# SCP2 Domain-Containing Protein: Substitutions in a Minibinder

The target is the SCP2 domain-containing protein from Pullulanibacillus.

Target sequence: MLIEASKEFVDVLAKKTVFEPLYKKRNIVVALKCENEETWIAFHEGQCSILTEKPDTVDVQVAGKATSLRALMDGSERLMLLEAEGRLELNGHLQDLLALESLFLLTGKHSTLFKH

Starting binder, the first incumbent: GGIFVFKDGPYSSPLDSSYDRVVVVIEKEEESKLDELMPPKNARVNAEDFELVSSTEVKGYVLRTYERKQ

This is the structural model for those sequences.
Amino acid sequence: MLIEASKEFVDVLAKKTVFEPLYKKRNIVVALKCENEETWIAFHEGQCSILTEKPDTVDVQVAGKATSLRALMDGSERLMLLEAEGRLELNGHLQDLLALESLFLLTGKHSTLFKH
Amino acid sequence: GGIFVFKDGPYSSPLDSSYDRVVVVIEKEEESKLDELMPPKNARVNAEDFELVSSTEVKGYVLRTYERKQ
């Protein structure tokens, strides 16, 4: 579940340059974790990729149930709202989290205009 | 220099001189309010320090990018 959603996310970013302002100068590693699965997405030198091995350090961590991570990565629900509802646990600098929220919101296949 | 993300909502951090890029992510219908609040009131960006370099629409949101002038 996480690895397939992560591959789709990375693929969208590679194909659509409109999102580059949100990540191109960030050098961060994001860990996504649920019950029995963890994946790592690296933003490095303007590239977004999935790491095949656990990194030494992680700049952003997003942890929760698989259903909560699915809602995040599909763009159905916002990262900061999921955390406020107790459905995700977040670690990282606020500006990295806000960028990540925007990226999942705008790239997800279920992202909607139901805000407000 | 880092990247400052401005969004509607309760979550914000101070915009200060350490940021070289501001990316605004706001709903299209809220774009007119941006000229009143750009960037957040808790930190003001001098218009002389930044220039608008792009504006695009994605899924009903506007992504507006400002870069610090050299």

All structures and outcomes here are computed, not measured: each effect comes from comparing the interface scores a structure prediction model gives to the variant and to the incumbent.

## Y11→W + K59→E

Quick sanity check on Y11→W + K59→E: gain, loss, or wash?

Result: Loss, and a large one by prediction. The incumbent stays. Binder Y11, in a loop, packs against target M80. Binder K59, in another loop, packs on target L106 and its side chain hydrogen-bonds to the backbone of L106 and G108. The variant's own contacts are not predicted confidently. Glutamate, shorter and oppositely charged, probably cannot replace lysine's bonds, but the pair leaves the blame unassigned.

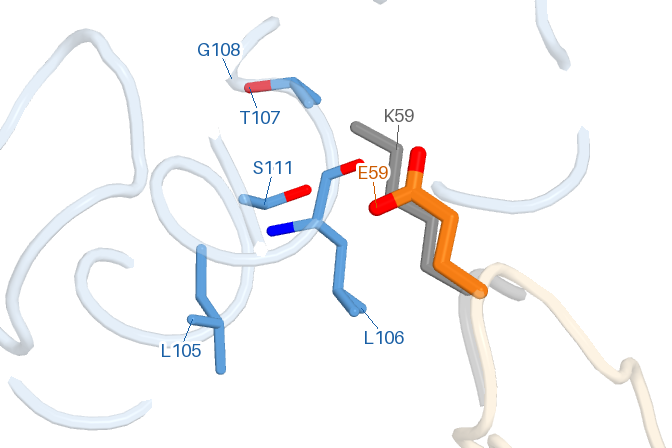
K59→E laid onto the earlier design's pose, with the old side chain gray, the new one orange and target residues including L105, L106 and G108 blue. Throughout, dashed lines are the polar contacts of just the one model drawn; only those that persist from model to model count as bonds in the text.

## V23→I

Would swapping the incumbent for the V23→I variant improve predicted binding to the target?

Result: No, a large predicted setback. The incumbent stays. V23 sits on the binder's second strand and packs on target P21 and L22. Isoleucine is just as greasy and only slightly larger, yet its placement cannot be modelled with confidence. Since this substitution stands alone, the loss belongs to it; a tight fit with little room for extra bulk is a plausible reason.

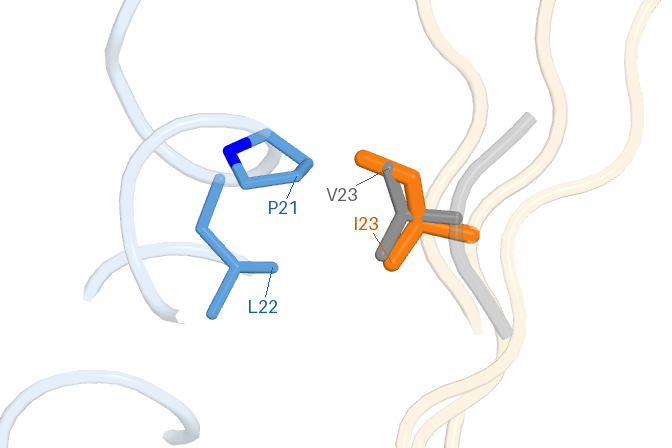
V23→I beside target P21 and L22.

## I3→K

Does I3→K give this binder better predicted affinity for the target than the incumbent has?

Result: No, much poorer predicted affinity. The incumbent stays. I3, on the first strand, packs on target K25 and R26, and its backbone hydrogen-bonds to R26. No reliable contacts are available for K3. Lysine brings a positive charge towards two positively charged target residues, so repulsion is a likely contributor.

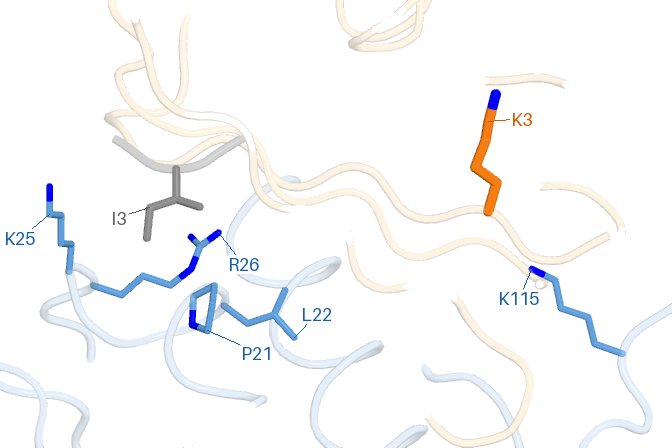
I3→K laid onto the earlier design's pose, near target K25 and R26.

## F4→Y + Y61→K

Estimate whether F4→Y + Y61→K improves, impairs, or maintains binding.

Result: Likely impairs, by a large predicted margin. The incumbent stays. F4, on strand one, packs on target Q95; Y61, on strand four, packs on target L105, L106 and K115. The new contacts are uncertain. Lysine gives up the aromatic ring that faces two leucines, which may hurt, though F4→Y changes at the same time.

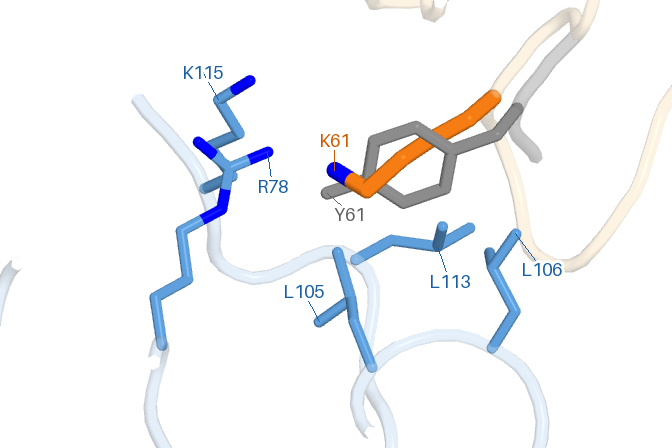
Y61→K laid onto the earlier design's pose, with target L105, L106 and K115 among the residues drawn.

## R21→Y + K59→R

Is the R21→Y + K59→R variant a stronger binder?

Result: No, it is predicted to be weaker. The incumbent stays. The side chain of R21, on strand two, hydrogen-bonds to the backbone of target P21 but lies near the like-charged K25. K59 holds the backbone of target L106 and G108. Arginine keeps lysine's charge at position 59, so charge alone does not account for the loss, and the modelled interface is too uncertain to say which substitution matters.

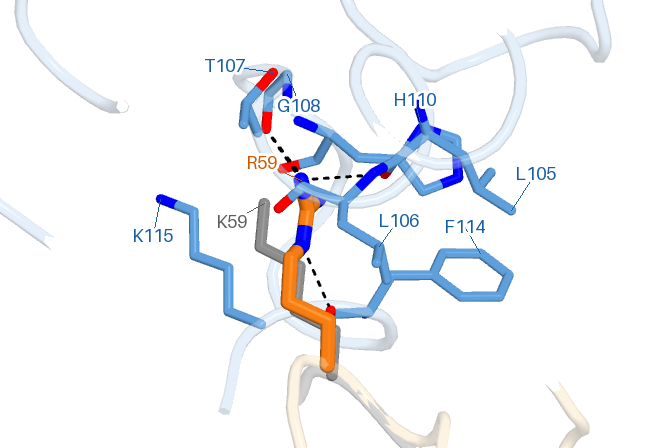
K59→R near target L105, L106 and G108.

## I3→E + S12→L

Does I3→E + S12→L impair binding of this binder to the target?

Result: Yes, predicted binding is impaired. The incumbent stays. I3 packs on target K25 and R26, while S12, in a loop, only grazes target L94. Glutamate's negative charge ought to suit K25 and R26, and leucine ought to suit L94, yet neither promise shows in the outcome. With no trustworthy new contacts, the reason stays open.

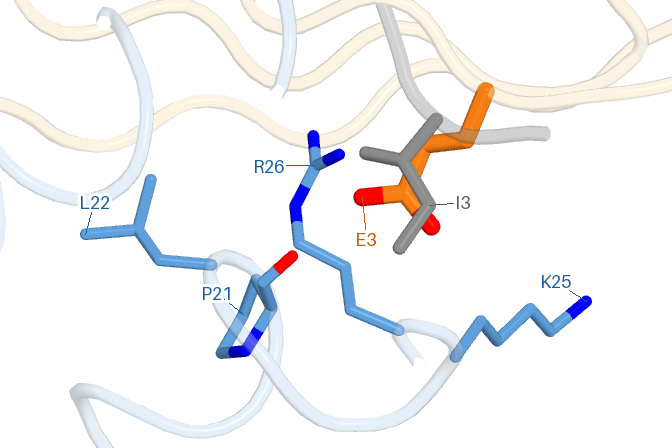
I3→E near target P21, L22, K25 and R26.

## I3→D + Y11→W

Quick sanity check on I3→D + Y11→W: gain, loss, or wash?

Result: Loss, as predicted by the model. The incumbent stays. Aspartate replaces the isoleucine beside target K25 and R26, and tryptophan replaces the tyrosine that packs on target M80. Again an acid at position 3 offers the opposite charge to its neighbours without a predicted benefit. The variant's contacts are unclear, and the two changes cannot be separated.

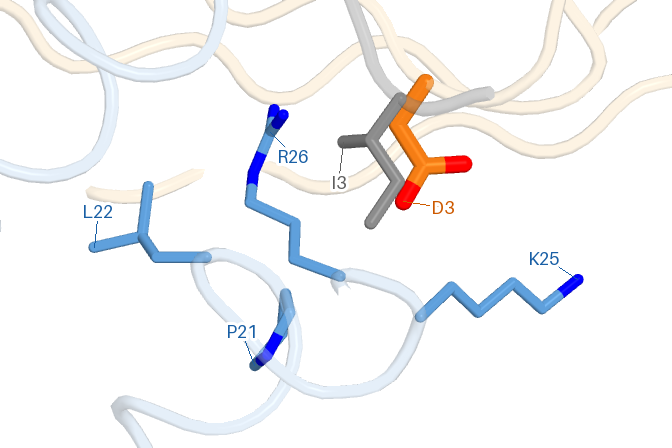
I3→D near target P21, L22, K25 and R26.

## V25→Y + K59→P

Would swapping the incumbent for the V25→Y + K59→P variant improve the predicted fit to the target?

Result: No, a large predicted setback. The incumbent stays. V25, on strand two, packs on target S102, and K59 bonds to the backbone of target L106 and G108. Proline has no long polar side chain with which to keep those bonds, a likely cost. Tyrosine is also much bulkier than valine, and nothing here isolates either effect.

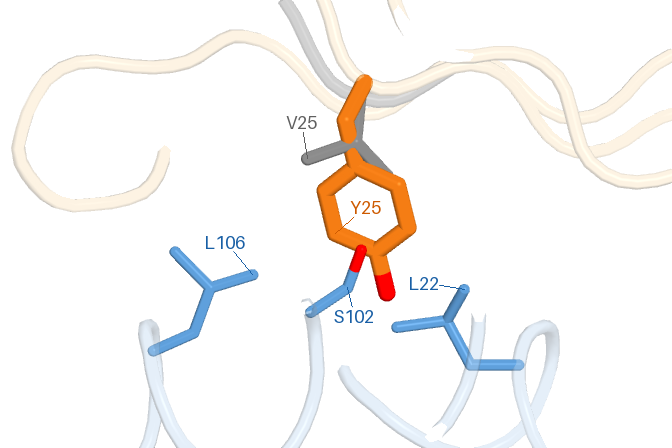
V25→Y laid onto the earlier design's pose, near target L22, S102 and L106.

## V5→N + Y61→E

Does V5→N + Y61→E give this binder better predicted affinity for the target than the incumbent has?

Result: No, much poorer predicted affinity. The incumbent stays. V5, on strand one, packs on target L22, L98 and A99, with a backbone hydrogen bond to Q95. Y61 packs on target L105, L106 and K115. Both substitutions put polar side chains against largely greasy target surface, a probable mismatch. How the variant would sit is not confidently predicted.

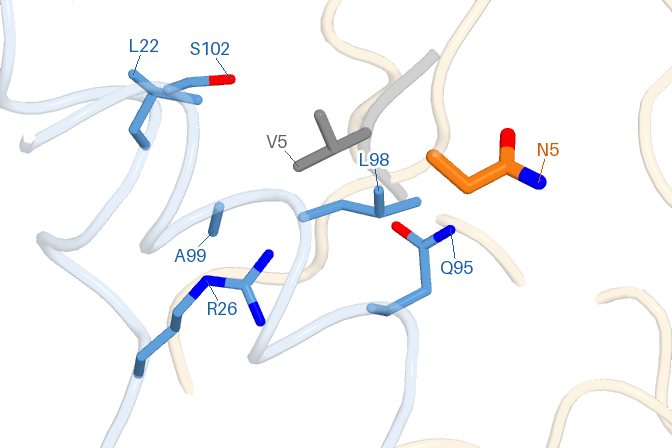
V5→N laid onto the earlier design's pose, with target L22, L98 and A99 among the residues drawn.

## I3→W

Estimate whether I3→W improves, impairs, or maintains binding.

Result: Likely impairs, with a large predicted loss. The incumbent stays. I3 packs on target K25 and R26 and bonds to R26 through its backbone. Tryptophan is far larger, and its bulk may not fit at this edge of the interface. The model gives no dependable placement to confirm that, but the substitution is alone, so the loss is its own.

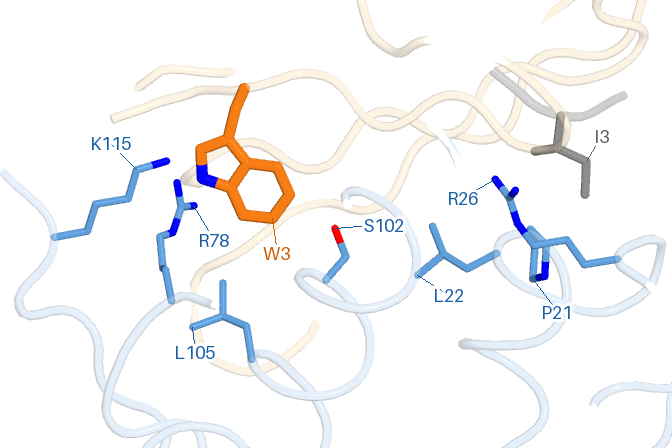
I3→W laid onto the earlier design's pose, with target P21, L22 and R26 among the residues drawn.

## I3→T + R21→M

Is the I3→T + R21→M variant a stronger binder?

Result: Yes, it is predicted to be stronger, and it becomes the incumbent. T3 gives up the packing on target K25 and R26 but keeps the backbone hydrogen bond to R26. M21 trades R21's bond to the P21 backbone for packing on P21. Nearby, binder D20 gains a salt bridge with target K25. Removing R21's positive charge from beside K25 may help, though the credit is shared.

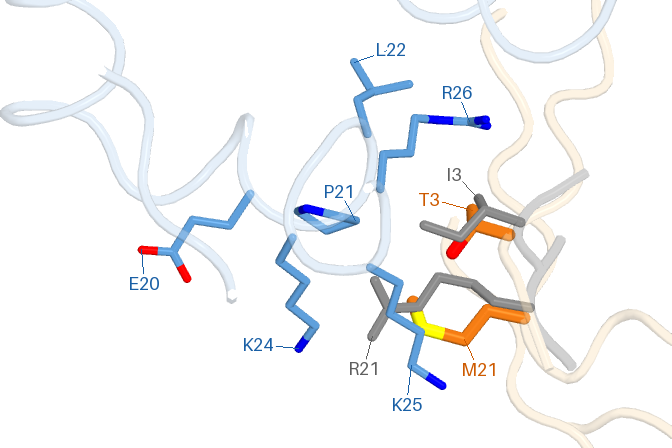
I3→T and R21→M near target P21, K25 and R26.

## Y11→T + Y61→N

Does Y11→T + Y61→N impair binding of this binder to the target?

Result: Yes, predicted binding is badly impaired. The incumbent, with T3 and M21, stays. Y11 packs on target M80; Y61 packs on target L105 and L106 and now also hydrogen-bonds to R78. Both substitutions remove an aromatic ring from a greasy contact, a likely cost. The replacement contacts cannot be resolved.

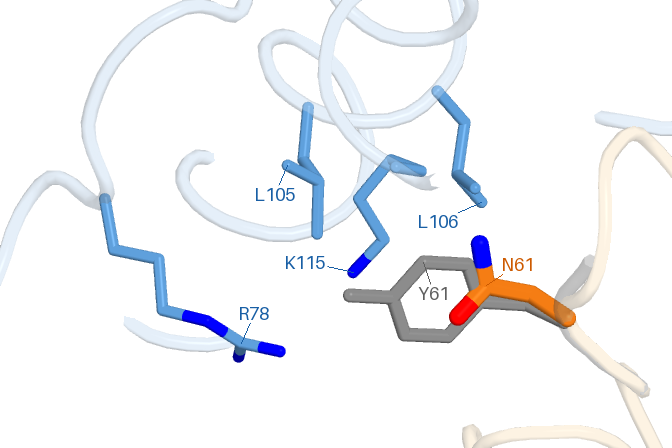
Y61→N laid onto the earlier design's pose, near target R78, L105, L106 and K115.

## V5→T + K59→P

Quick sanity check on V5→T + K59→P: gain, loss, or wash?

Result: Loss, again a large predicted one. The incumbent stays. V5 packs on target L22, L98 and A99. K59 packs on L106 and bonds to the backbone of L106 and G108, and to S111. Threonine is close to valine in size but more polar, which may suit this greasy patch poorly; proline gives up lysine's polar reach. The variant's pose is uncertain, and the shares are unknown.

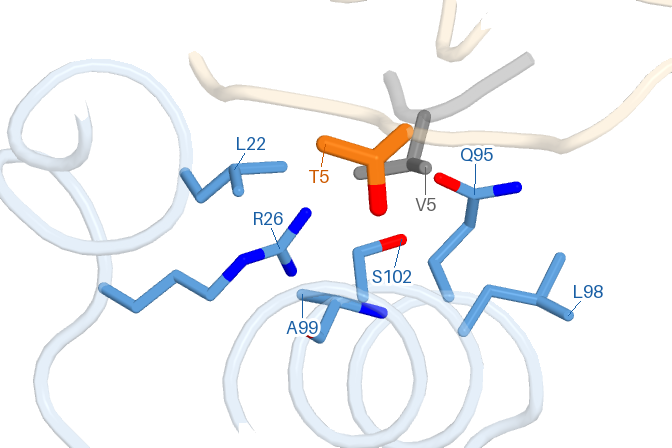
V5→T laid onto the earlier design's pose, with target L22, L98 and A99 among the residues drawn.

## F4→Y + K7→V

Would swapping the incumbent for the F4→Y + K7→V variant improve predicted binding to the target?

Result: Yes, a predicted improvement, and both substitutions are carried forward. Y4 still packs on target Q95. On the same strand, K7 makes a salt bridge with target E101 and packs on L98, but lies close to the like-charged R78. V7 touches that area only lightly. Relief from the R78 repulsion may outweigh the lost salt bridge, although F4→Y could also contribute.

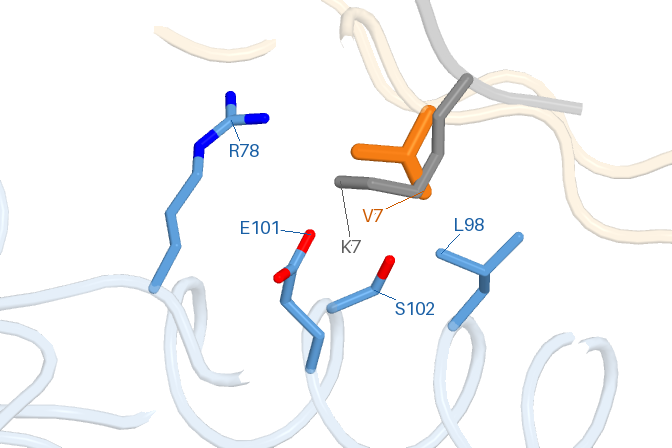
K7→V near target R78, L98, E101 and S102.

## A43→S + R68→K

Does A43→S + R68→K give this binder better predicted affinity for the target than the incumbent has?

Result: Yes, better predicted affinity, and the pair joins the incumbent. Position 43, on the binder's helix, and position 68, on strand four, have no steady target contact before or after. The one change at the interface is elsewhere: M21 is again seen packing on target P21. The contacts do not really explain the gain.

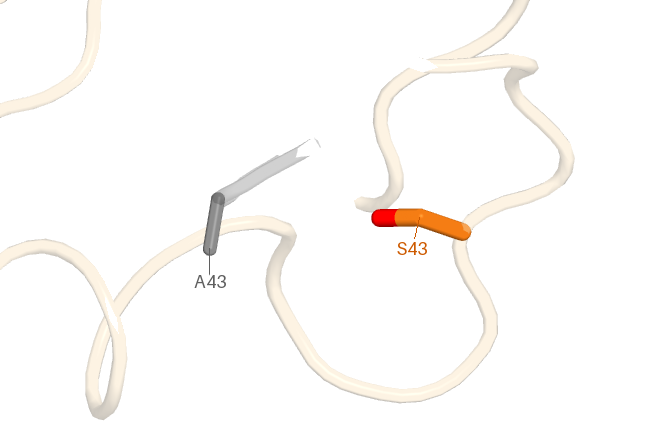
A43→S with the old binder laid onto the new pose, where no target residue is close enough to be drawn.

## Y4→L + V58→K

Estimate whether Y4→L + V58→K improves, impairs, or maintains binding.

Result: Likely impairs, with a large predicted loss. The incumbent stays. Y4 packs on target Q95, and V58, on strand three, packs on target V18, F19 and L106. Lysine places a charge against that greasy trio, a probable penalty, but the loss of Y4 may add to it. The new arrangement is not confidently modelled.

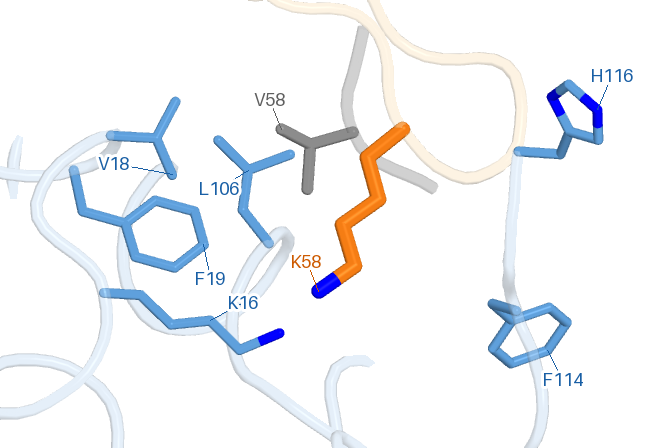
V58→K laid onto the earlier design's pose, with target V18, F19 and L106 among the residues drawn.

## L63→F + T65→F

Is the L63→F + T65→F variant a stronger binder?

Result: No, it is predicted to be much weaker. The incumbent stays. L63 packs on target L22 and L106, and T65 on P21, both from strand four. F63 instead packs on V18, F19 and F114, while F65 reaches P21 and L22. The binder's pose also shifts, perhaps to accommodate the two larger rings. More greasy contact here does not bring better predicted binding.

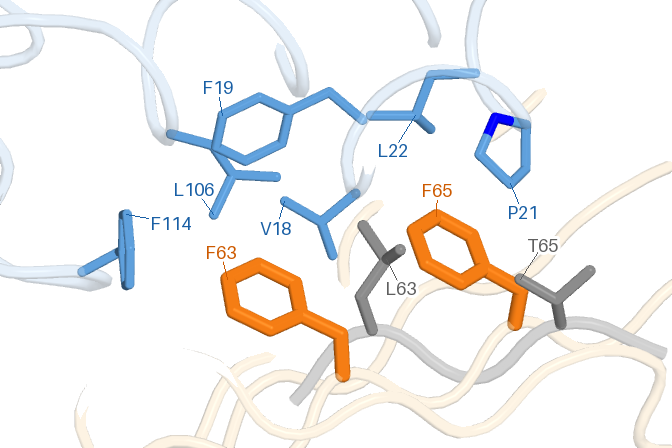
L63→F and T65→F, with target V18, F19, P21 and L22 among the residues drawn.

## N46→L

Does N46→L impair binding of this binder to the target?

Result: No, it is predicted to improve binding, and L46 is kept. Position 46 lies on the binder's helix, without steady target contact before or after. M21's packing on target P21 even disappears. The substitution is alone, so the gain is its own, but the interface does not show why; an effect within the binder itself is possible.

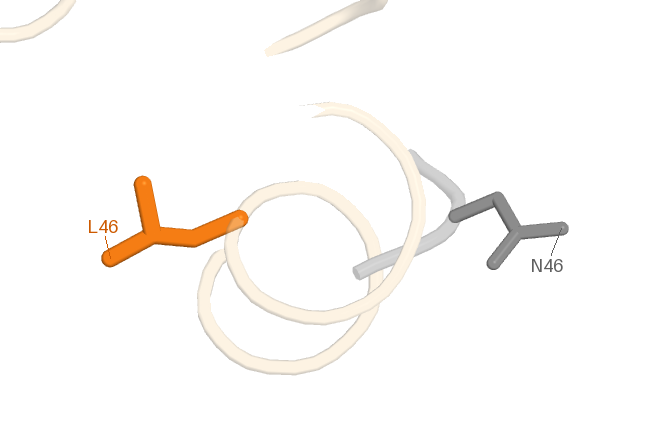
N46→L with the old binder laid onto the new pose, where no target residue is close enough to be drawn.

## The Final Design

The last incumbent is the best overall, and is predicted to be far better than the start. It carries I3→T, F4→Y, K7→V, R21→M, A43→S, N46→L and R68→K.

Final binder: GGTYVFVDGPYSSPLDSSYDMVVVVIEKEEESKLDELMPPKNSRVLAEDFELVSSTEVKGYVLRTYEKKQ

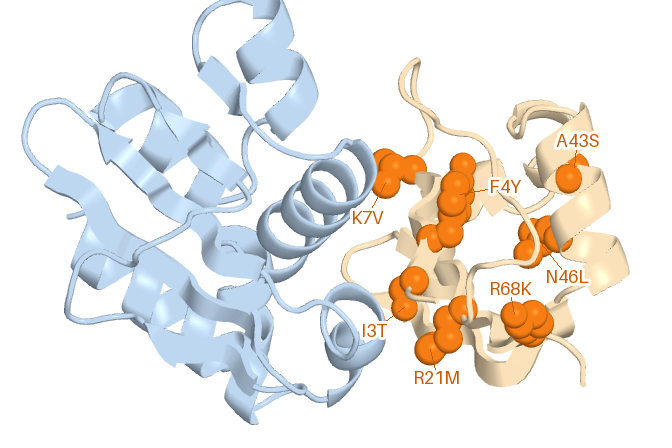
The whole final complex, target pale blue and binder pale orange, with the side chains that differ from the start as orange spheres.

## What This Target Wants from a Binder

The predictions favor a compact, greasy core on the binder's strands. V5 meets target L22, L98 and A99; V23 meets P21 and L22; V58 meets V18, F19 and L106. Valine is the safest choice at all three. At 23 even isoleucine loses on its own, while the polar swaps at 5 and the lysine at 58 lose only in pairs, so their individual costs are less certain.

Y61 appears to want its aromatic ring against target L105 and L106: lysine, glutamate and asparagine all fare badly there, though always with a partner. Y11, against M80, and K59, near L106 and G108, are also best left alone, with the same caution. Phenylalanines at 63 and 65 together are disfavored.

Around target K25 and R26, position 3 favors a small, uncharged threonine over lysine or tryptophan, and acids there bring no predicted gain in the pairs tried. Positive binder charge near K25 or R78 is worth removing, as R21→M and K7→V suggest, each alongside another change. Position 4 accepts tyrosine against Q95.

Finally, positions away from the target deserve attention: N46→L helps in the predictions without touching it, as does the pair A43→S + R68→K.